# Tuning an antibody against a cyanobacterial SH3b domain-containing protein

The target, an SH3b domain-containing protein from Cyanophyceae (its residues carry no prefix): MSDCNVRIVGRERGTRVNLRDGAGTEYSSPSYLLVGQYVNMLNNASGNRISREDSEGYTWYYVEYEPSATRGWLREDFIAPRCS

The starting antibody Fv (heavy chain H: and light chain L:, each numbered sequentially): VH: EVQLVESGAEVKKPGASVKVSCKASGYTFTDYYIHWVRQAPGQRLEWMGWISAYRGDTKYSQKFQDRVTITRDTSASTAYMELSSLRSEDTAIYYCARNEDYSISGDYYEVDDGLDYWGQGTLVTVSS VL: QSALTQPASVSGSPGQSITISCTGTSSDVEFEAAVSWFQQHPGKAPKLMLYDNSKRASGVSSRFSGSKSGNTASLTISGLQAEDEADYYCSSTLLDREIVFGGGTKLTVL

The two are predicted to dock like this:
């Protein structure tokens, strides 16, 4: 799981995607990341993928942008390919 | 009409502090970041920091982080920049400027629409 | 660490086109950040001319155009006029919304 490095997807390369401090758009976005950047998907202490559902039923993942050690939540549709 | 109106010029002695205000009007203050940018005579623009008007969180330039404090009062639609331990090289015009905070509108994407409105600038002169 | 390099000065004659460059030296993906351009006349606050590499701010003449290729953004002013004489700054926005300014370019219209 520590080697689950995934690409941010969405609109065109370089588009800004808000990185949230919780699972949902109601949470603040202290940073953003760019479409085309790579992030590590983080696991909890038990080795399970950290994920949460928002109020609309979408799954969000907790990720880290390694060059700046920036962490935050991204919705599942901004991440591809996913690690199984 | 969108306006950012800054407080008047200041003359200070070395070691003092200065607090510049930036009063916003003509738009929803809490939808925007307020940035502070200074320009010493004949010098380049120099970014100092930002505040999210909505949350009140800040980011400071590494150069200024030990001496600058940026705050806001949402009920007054006003941001403030305080610079302490003033030196002669702090003599400059201090500007506030805004850019939209797309993170609070529920959007997944952010647009860079630039620093579209600026205050008129506040001259701070530091002399002994 | 991001840095933006501009020529110190450029000059042109009325009616000419001139181009001002803005080159990032960052080695990471942050050089993909969108570039803004500002015009500053003496004694005045900067005025936003272009944002998002090439989009004109409200009320800005179509004589001002912008582009970005790789690490270099360009501001082109066509049909140069006397009132275009000013200082010009580029800027970019980092992932934490910090802003980096270029050193500025003094445009002289001769």
């Amino acid at each position: 799981m520590s080697d689950c490095n995934v690409r941010i997807v969405g609109r065109e390369r370089g588009t800004r995607v808000n990185l949230r401090d919780g699972a949902g758009t109601e949470y603040s976005s202290p940073s953003y990341l760019l479409v085309g950047q790579y992030v590590n998907m983080l696991n909890n202490a038990s080795g399970n993928r950290i994920s949460r559902e928002d109020s609309e039923g979408y799954t969000w993942y907790y990720v880290e942008y390694e060059p700046s050690a920036t962490r935050g939540w991204l919705r599942e549709d901004f991440i591809a390919p996913r690690c199984s | 009409e969108v306006q950012l109106v800054e407080s008047g010029a200041e003359v200070k002695k070395p070691g003092a502090s200065v607090k510049v205000s930036c009063k916003a009007s003509g738009y929803t203050f809490t939808d925007y970041y307020i940035h502070w940018v200074r320009q010493a005579p004949g010098q380049r623009l120099e970014w100092m920091g930002w505040i999210s008007a909505y949350r009140g969180d800040t980011k400071y330039s590494q150069k200024f982080q030990d001496r600058v404090t940026i705050t806001r009062d949402t009920s007054a639609s006003t941001a403030y920049m305080e610079l302490s331990s003033l030196r002669s090289e702090d003599t400059a015009i201090y500007y506030c400027a805004r850019n939209e905070d797309y993170s609070i509108s529920g959007d997944y994407y952010e647009v860079d629409d630039g620093l579209d409105y600026w205050g008129q600038g506040t001259l701070v002169t530091v002399s002994s | 660490q991001s840095a933006l390099t501009q020529p110190a000065s450029v000059s042109g004659s009325p009616g000419q086109s001139i181009t001002i460059s803005c080159t990032g030296t960052s080695s990471d993906v942050e050089f993909e950040a969108a570039v803004s351009w500002f015009q500053q006349h003496p004694g005045k606050a900067p005025k936003l001319m272009l944002y998002d590499n090439s989009k004109r701010a409200s009320g800005v003449s179509s004589r001002f155009s912008g582009s970005k290729s790789g690490n270099t953004a360009s501001l082109t002013i066509s049909g140069l006029q006397a009132e275009d004489e000013a200082d010009y700054y580029c800027s970019s926005t980092l992932l934490d919304r910090e802003i980096v300014f270029g050193g500025g370019t003094k445009l002289t219209v001769l």

Every structure and effect described here is computed rather than measured.

## Variant 1

Q: Could you tell me whether H:Y108R with H:Y109L is likely to hurt the interaction?

A: Yes, it likely hurts a lot. In the starting design, our first reference, these CDR-H3 tyrosines cover a broad surface: H:Tyr108 lies against Thr25, Trp60, Arg75 and Phe78, and H:Tyr109 against Arg11, Thr15, Val17 and Phe78. The variant has no reliable pose, but losing both rings and adding positive charge near Arg75 are plausible costs.

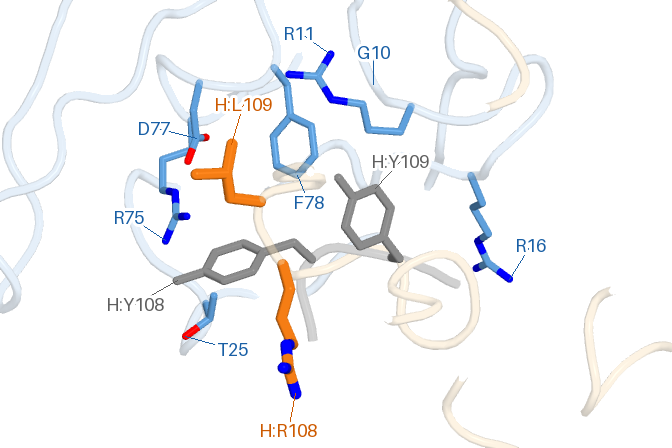
H:Y108R and H:Y109L near Arg11, Arg75 and Phe78, with old side chains gray, new ones orange and target residues blue. Each close-up shows one of several predicted models, with close polar atoms joined by dashes; the text follows the consensus of the predictions, so the two can differ.

## Variant 2

Q: L:F31L plus L:L95F: good idea or bad idea for binding?

A: Good idea; predicted affinity rises sharply, and this becomes the reference. In CDR-L3, L:Phe95 keeps the leucine's backbone hydrogen bond with Tyr32 and its packing against Tyr32, Leu33 and Tyr65, while also reaching Leu34 and Thr70. The larger ring probably fills this mostly hydrophobic patch better. Light position 31 makes no lasting contact either way, though an indirect contribution is possible.

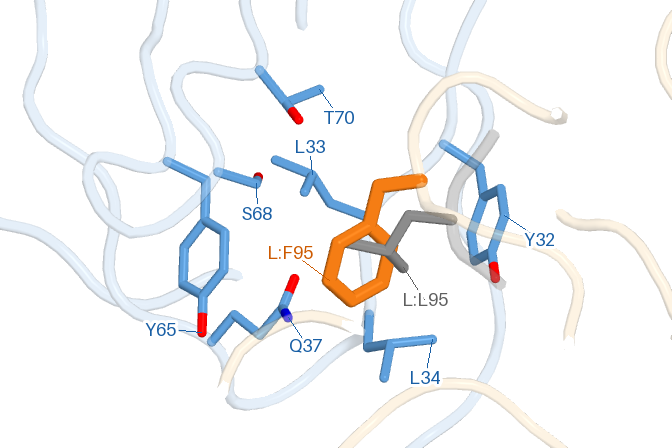
L:L95F beside Tyr32, Leu33, Leu34, Tyr65 and Thr70.

## Variant 3

Q: For binding, is the L:D28W, L:A33F and L:F95Q variant an upgrade or a downgrade?

A: A large predicted downgrade. L:Trp28 finds Pro67, and L:Phe33 settles against Tyr32 and Leu34. L:Gln95 hydrogen bonds to Ser68 and Thr70 but gives up the ring's packing with Tyr32, Leu33, Leu34 and Tyr65. The new contacts apparently cannot replace that hydrophobic fit.

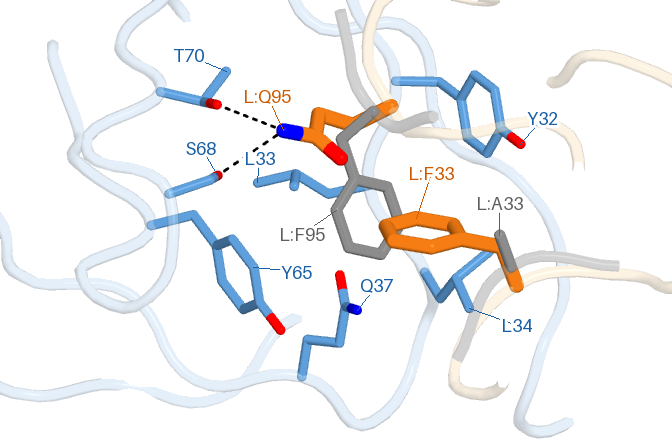
L:F95Q and L:A33F with Tyr32, Leu34, Ser68 and Thr70.

## Variant 4

Q: Are H:D107Q and H:Y108E likely to hurt the interaction?

A: No, it probably stays about the same, and the reference stands. H:Gln107 keeps the backbone bonds to Asn18 and Arg20. H:Glu108 loses the tyrosine's contacts with Thr25 and Arg75, but still meets Trp60 and Phe78 and adds a salt bridge to Arg20. The charge pairing may offset the missing ring.

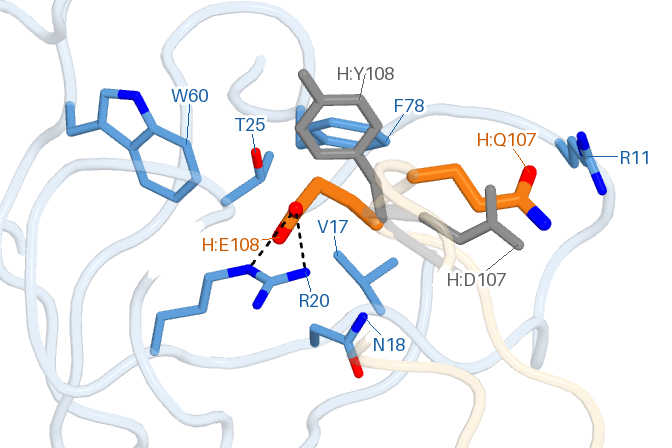
H:Y108E and H:D107Q among Asn18, Arg20, Trp60 and Phe78.

## Variant 5

Q: H:Y109R, L:A33H and L:F95L: good idea or bad?

A: Bad idea; predicted binding drops steeply, and no dependable pose emerges. The variant gives up L:Phe95, enlarges a residue that only grazes Tyr32, and replaces H:Tyr109 with a positive charge where Arg11 could repel it. Any of these might be responsible.

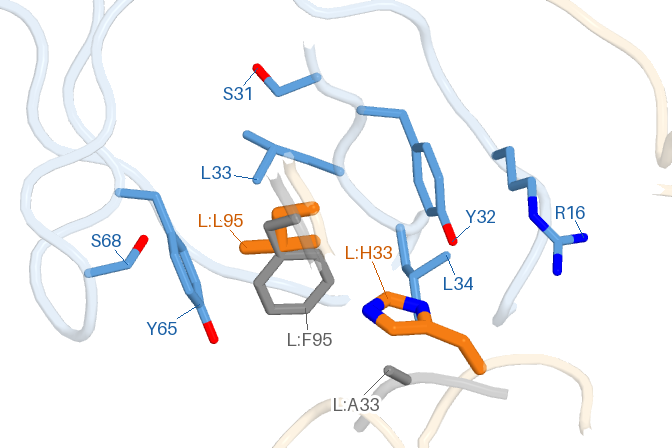
L:F95L and L:A33H near Tyr32, Leu33, Leu34 and Tyr65.

## Variant 6

Q: Is combining H:R55I, L:E32T and L:D96S an upgrade or a downgrade?

A: A major downgrade in the prediction, with the pose left uncertain. In the reference, H:Arg55 of CDR-H2 hydrogen bonds to the Glu26 backbone, and L:Glu32 of CDR-L1 to Gln37 and Tyr65. Isoleucine's side chain cannot make such bonds, and threonine may be too short. L:Asp96 only brushes Pro30 and Ser31.

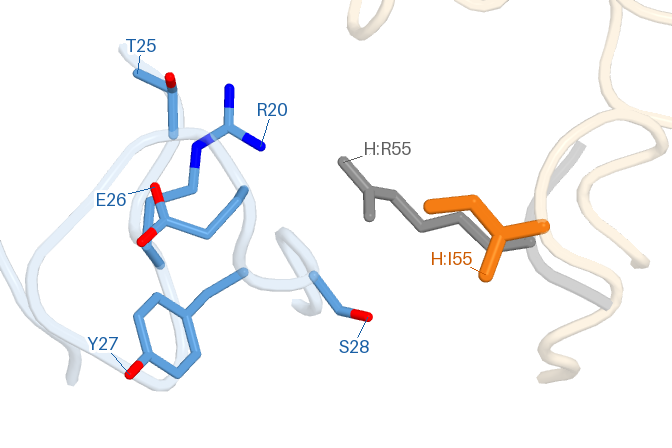
H:R55I, overlaid on the reference pose, near Arg20, Glu26 and Ser28.

## Variant 7

Q: Would you expect L:D28V, L:E32Q and L:R97H to hurt the interaction?

A: Yes, the predicted damage is severe. L:Arg97 hydrogen bonds to Asn18, Ser29 and Ser31 while lying along Pro30, Ser31 and Tyr32, a span histidine probably cannot match. L:Glu32 also loses its charge, while L:Asp28 has no stable contact to lose. Without a trustworthy pose, the cause stays open.

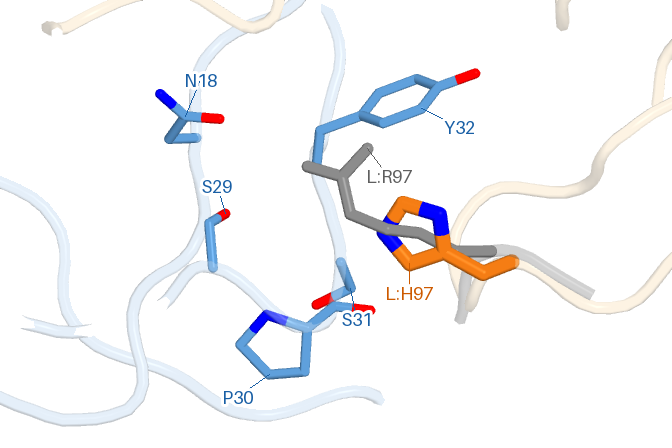
L:R97H beside Asn18 and the stretch from Ser29 to Tyr32.

## Variant 8

Q: How about H:Y108K with L:A33G: good idea or bad?

A: Bad idea; modelled binding falls a long way, and the antibody cannot be placed with confidence. L:Ala33 hardly touches Tyr32, so suspicion falls on the lysine, though glycine could loosen its own loop. Since glutamate is tolerated at heavy position 108, positive charge may be the trouble near Arg20 and Arg75.

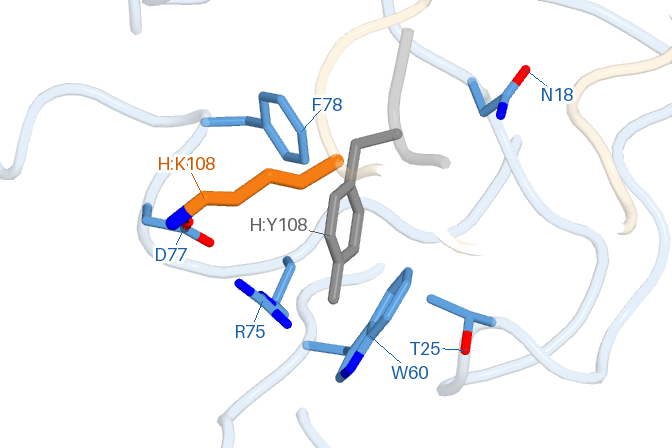
H:Y108K with Thr25, Trp60, Arg75 and Phe78.

## Variant 9

Q: Upgrade or downgrade: H:R55K, H:Y108I and L:F95L?

A: A steep computed downgrade, again without a clear pose. The changes look mild, but each shrinks a side chain in contact: H:Arg55 at Glu26 and Ser28, H:Tyr108 at Trp60 and Phe78, and L:Phe95 around Tyr32. Isoleucine also lacks the charge that may let glutamate stand in for tyrosine.

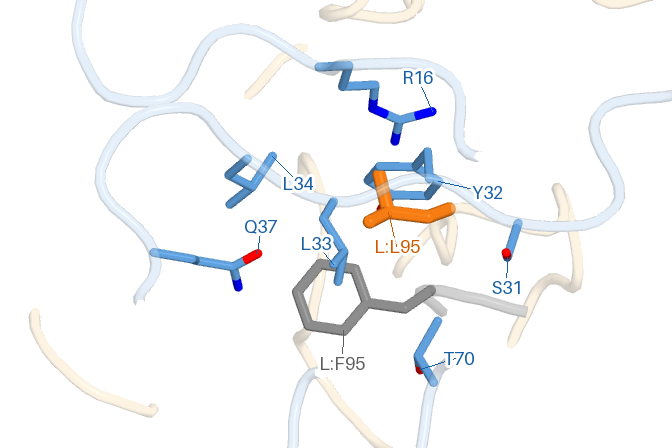
L:F95L, overlaid on the reference pose, near Tyr32, Leu33 and Leu34.

## Variant 10

Q: Could you say whether L:D28Y, L:F95N and L:R97W are likely to weaken the interaction?

A: Yes, they likely weaken it greatly. No convincing pose forms, so only the old contacts offer clues. Asparagine seems too small and polar for the L:Phe95 patch, and tryptophan is unlikely to reproduce the hydrogen bonds of L:Arg97. L:Asp28 has no regular partner on the target.

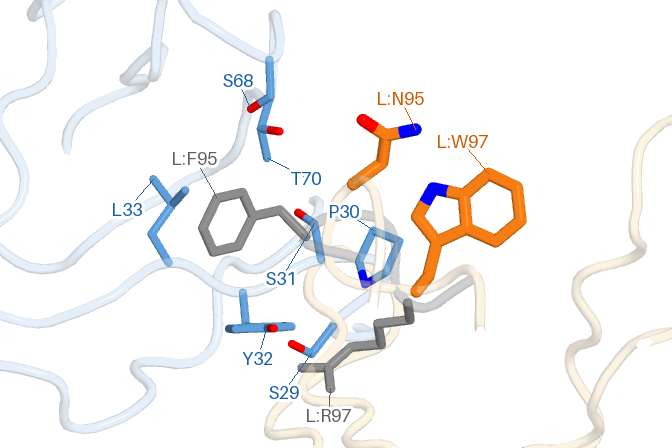
L:F95N and L:R97W, overlaid on the reference pose, along Ser29 to Leu33.

## Variant 11

Q: H:D107Q, L:T93E and L:D96N: good idea or bad for binding?

A: Good idea; predicted affinity rises, and all three changes enter the reference. H:Gln107 pairs its backbone with Asn18, hydrogen bonds to Arg20 and rests on Phe78, while H:Gly106 gains backbone bonds to Asn18 and Arg20. H:Tyr108 leaves Thr25 and Trp60 for Arg11, Thr15 and Val17, as if the loop has slid along by one residue.

L:Glu93 adds packing against Tyr32, L:Asn96 stays peripheral, and H:Lys59 gains a bond to the Pro30 backbone. H:D107Q also appears in the neutral variant 4, so any benefit seems to depend on its company.

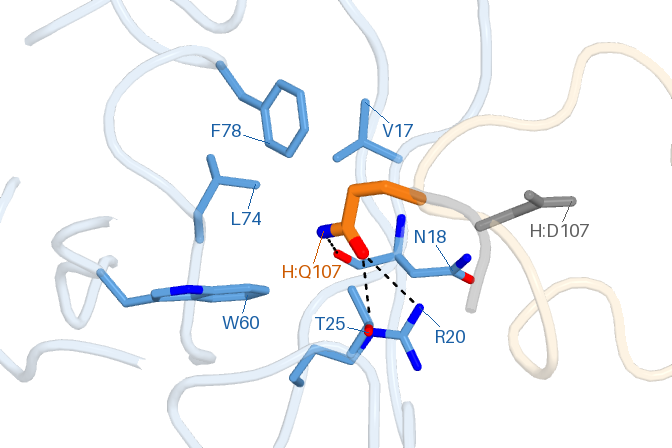
H:D107Q among Asn18, Arg20, Trp60 and Phe78.

## Variant 12

Q: Is the H:Y108E, L:E30G and L:L94N variant an upgrade or a downgrade?

A: A predicted downgrade. H:Glu108 takes the earlier site by Trp60 and Phe78 and forms a salt bridge with Arg20, while H:Gly106 and H:Gln107 lose their newly gained backbone bonds. The loop appears to slide back, which may cost more than the bridge earns. Neither light-chain position has much target contact, before or after.

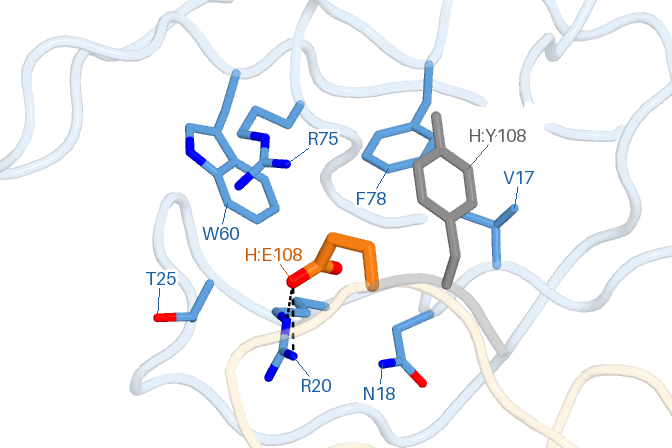
H:Y108E near Arg20, Trp60 and Phe78, with the old binder overlaid on the new pose.

## Variant 13

Q: Are H:Y33E, H:N99K and H:Y108E likely to harm the interaction?

A: No, they are predicted to help, and this becomes the reference. Here H:Glu108 stays where the tyrosine sits, against Arg11, Thr15, Val17 and Phe78. It adds a salt bridge to Arg11 and hydrogen bonds to Thr15 and the Arg11 backbone, although L:Arg97 loses its bonds to Asn18, Ser29 and Ser31.

The same glutamate thus lands differently than in variant 12. H:Glu33 and H:Lys99 make no consistent target contact; they might steady the shifted loop, but no variant separates their effects.

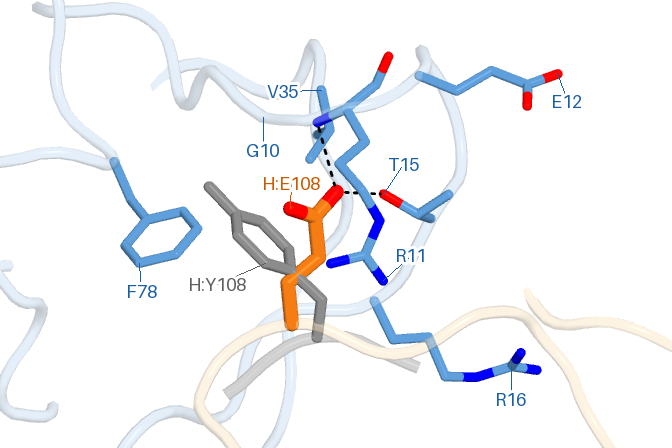
H:Y108E with Gly10, Arg11, Thr15 and Phe78.

## Variant 14

Q: H:D57S, H:Y109N and L:F95I: good idea or bad?

A: Bad idea; expected binding drops sharply. H:Ser57 barely reaches Ser28, H:Asn109 loses the tyrosine's packing on Arg16 and Asn18, and L:Ile95 lets go of Leu33, Leu34 and Gln37. The backbone bonds to Arg16 and Tyr32 survive, which suggests that lost side-chain packing is the problem.

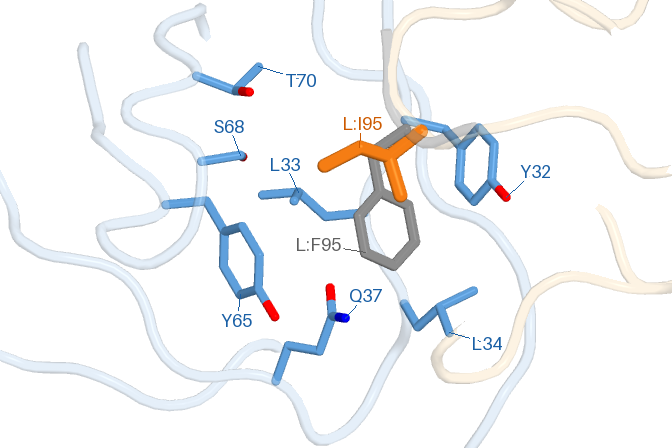
L:F95I beside Tyr32, Leu33, Leu34, Gln37 and Tyr65.

## Variant 15

Q: For binding, do H:R55L, H:G106L and L:R97L make an upgrade or a downgrade?

A: A large modelled downgrade. H:Leu55 still touches Ser28 but loses Tyr27 and the hydrogen bonds to the Thr25 and Glu26 backbones. H:Leu106 and L:Leu97 retain their predecessors' contacts, yet the salt bridge from H:Glu108 to Arg11 disappears. These polar losses may outweigh a new bridge from L:Glu93 to Arg16.

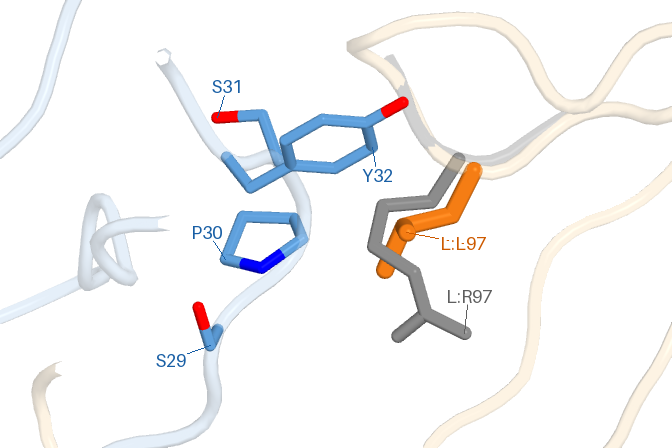
L:R97L against Ser29, Pro30, Ser31 and Tyr32.

## What this target wants

The best design is variant 13, predicted to bind far better than the start, with a confidently modelled interface. It carries H:Y33E, H:N99K, H:D107Q, H:Y108E, L:F31L, L:T93E, L:L95F and L:D96N.

Its sequence: VH: EVQLVESGAEVKKPGASVKVSCKASGYTFTDYEIHWVRQAPGQRLEWMGWISAYRGDTKYSQKFQDRVTITRDTSASTAYMELSSLRSEDTAIYYCARKEDYSISGQEYEVDDGLDYWGQGTLVTVSS VL: QSALTQPASVSGSPGQSITISCTGTSSDVELEAAVSWFQQHPGKAPKLMLYDNSKRASGVSSRFSGSKSGNTASLTISGLQAEDEADYYCSSELFNREIVFGGGTKLTVL

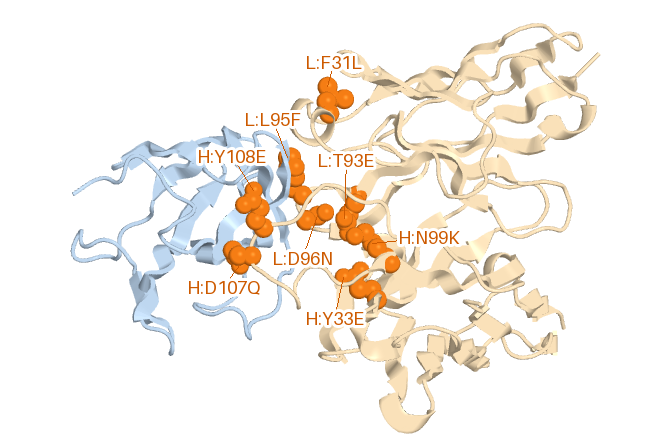
The final complex, with the target pale blue, the binder pale orange and side chains that differ from the start as orange spheres.

The changes come in groups, so lessons about single positions are inferences. In CDR-L3, the predictions favor phenylalanine at position 95, covering Tyr32, Leu33, Leu34 and Tyr65. Every variant that replaces it with an aliphatic or polar residue fares much worse.

In CDR-H3, they favor backbone hydrogen bonds along Arg16, Asn18 and Arg20, with the long polar H:Gln107 beside Trp60 and Phe78 and the aromatic H:Tyr109 against Arg16. Heavy position 108 accepts tyrosine or glutamate, and glutamate does best when it reaches Arg11 and leaves its neighbors' backbone bonds intact.

The predictions also favor keeping the long side chains of H:Arg55, which bonds to the backbone around Glu26, and L:Arg97, which lies along Pro30 to Tyr32. They argue against positive charge at heavy positions 108 and 109, where the target is rich in arginine, and against trimming several contacting side chains at once.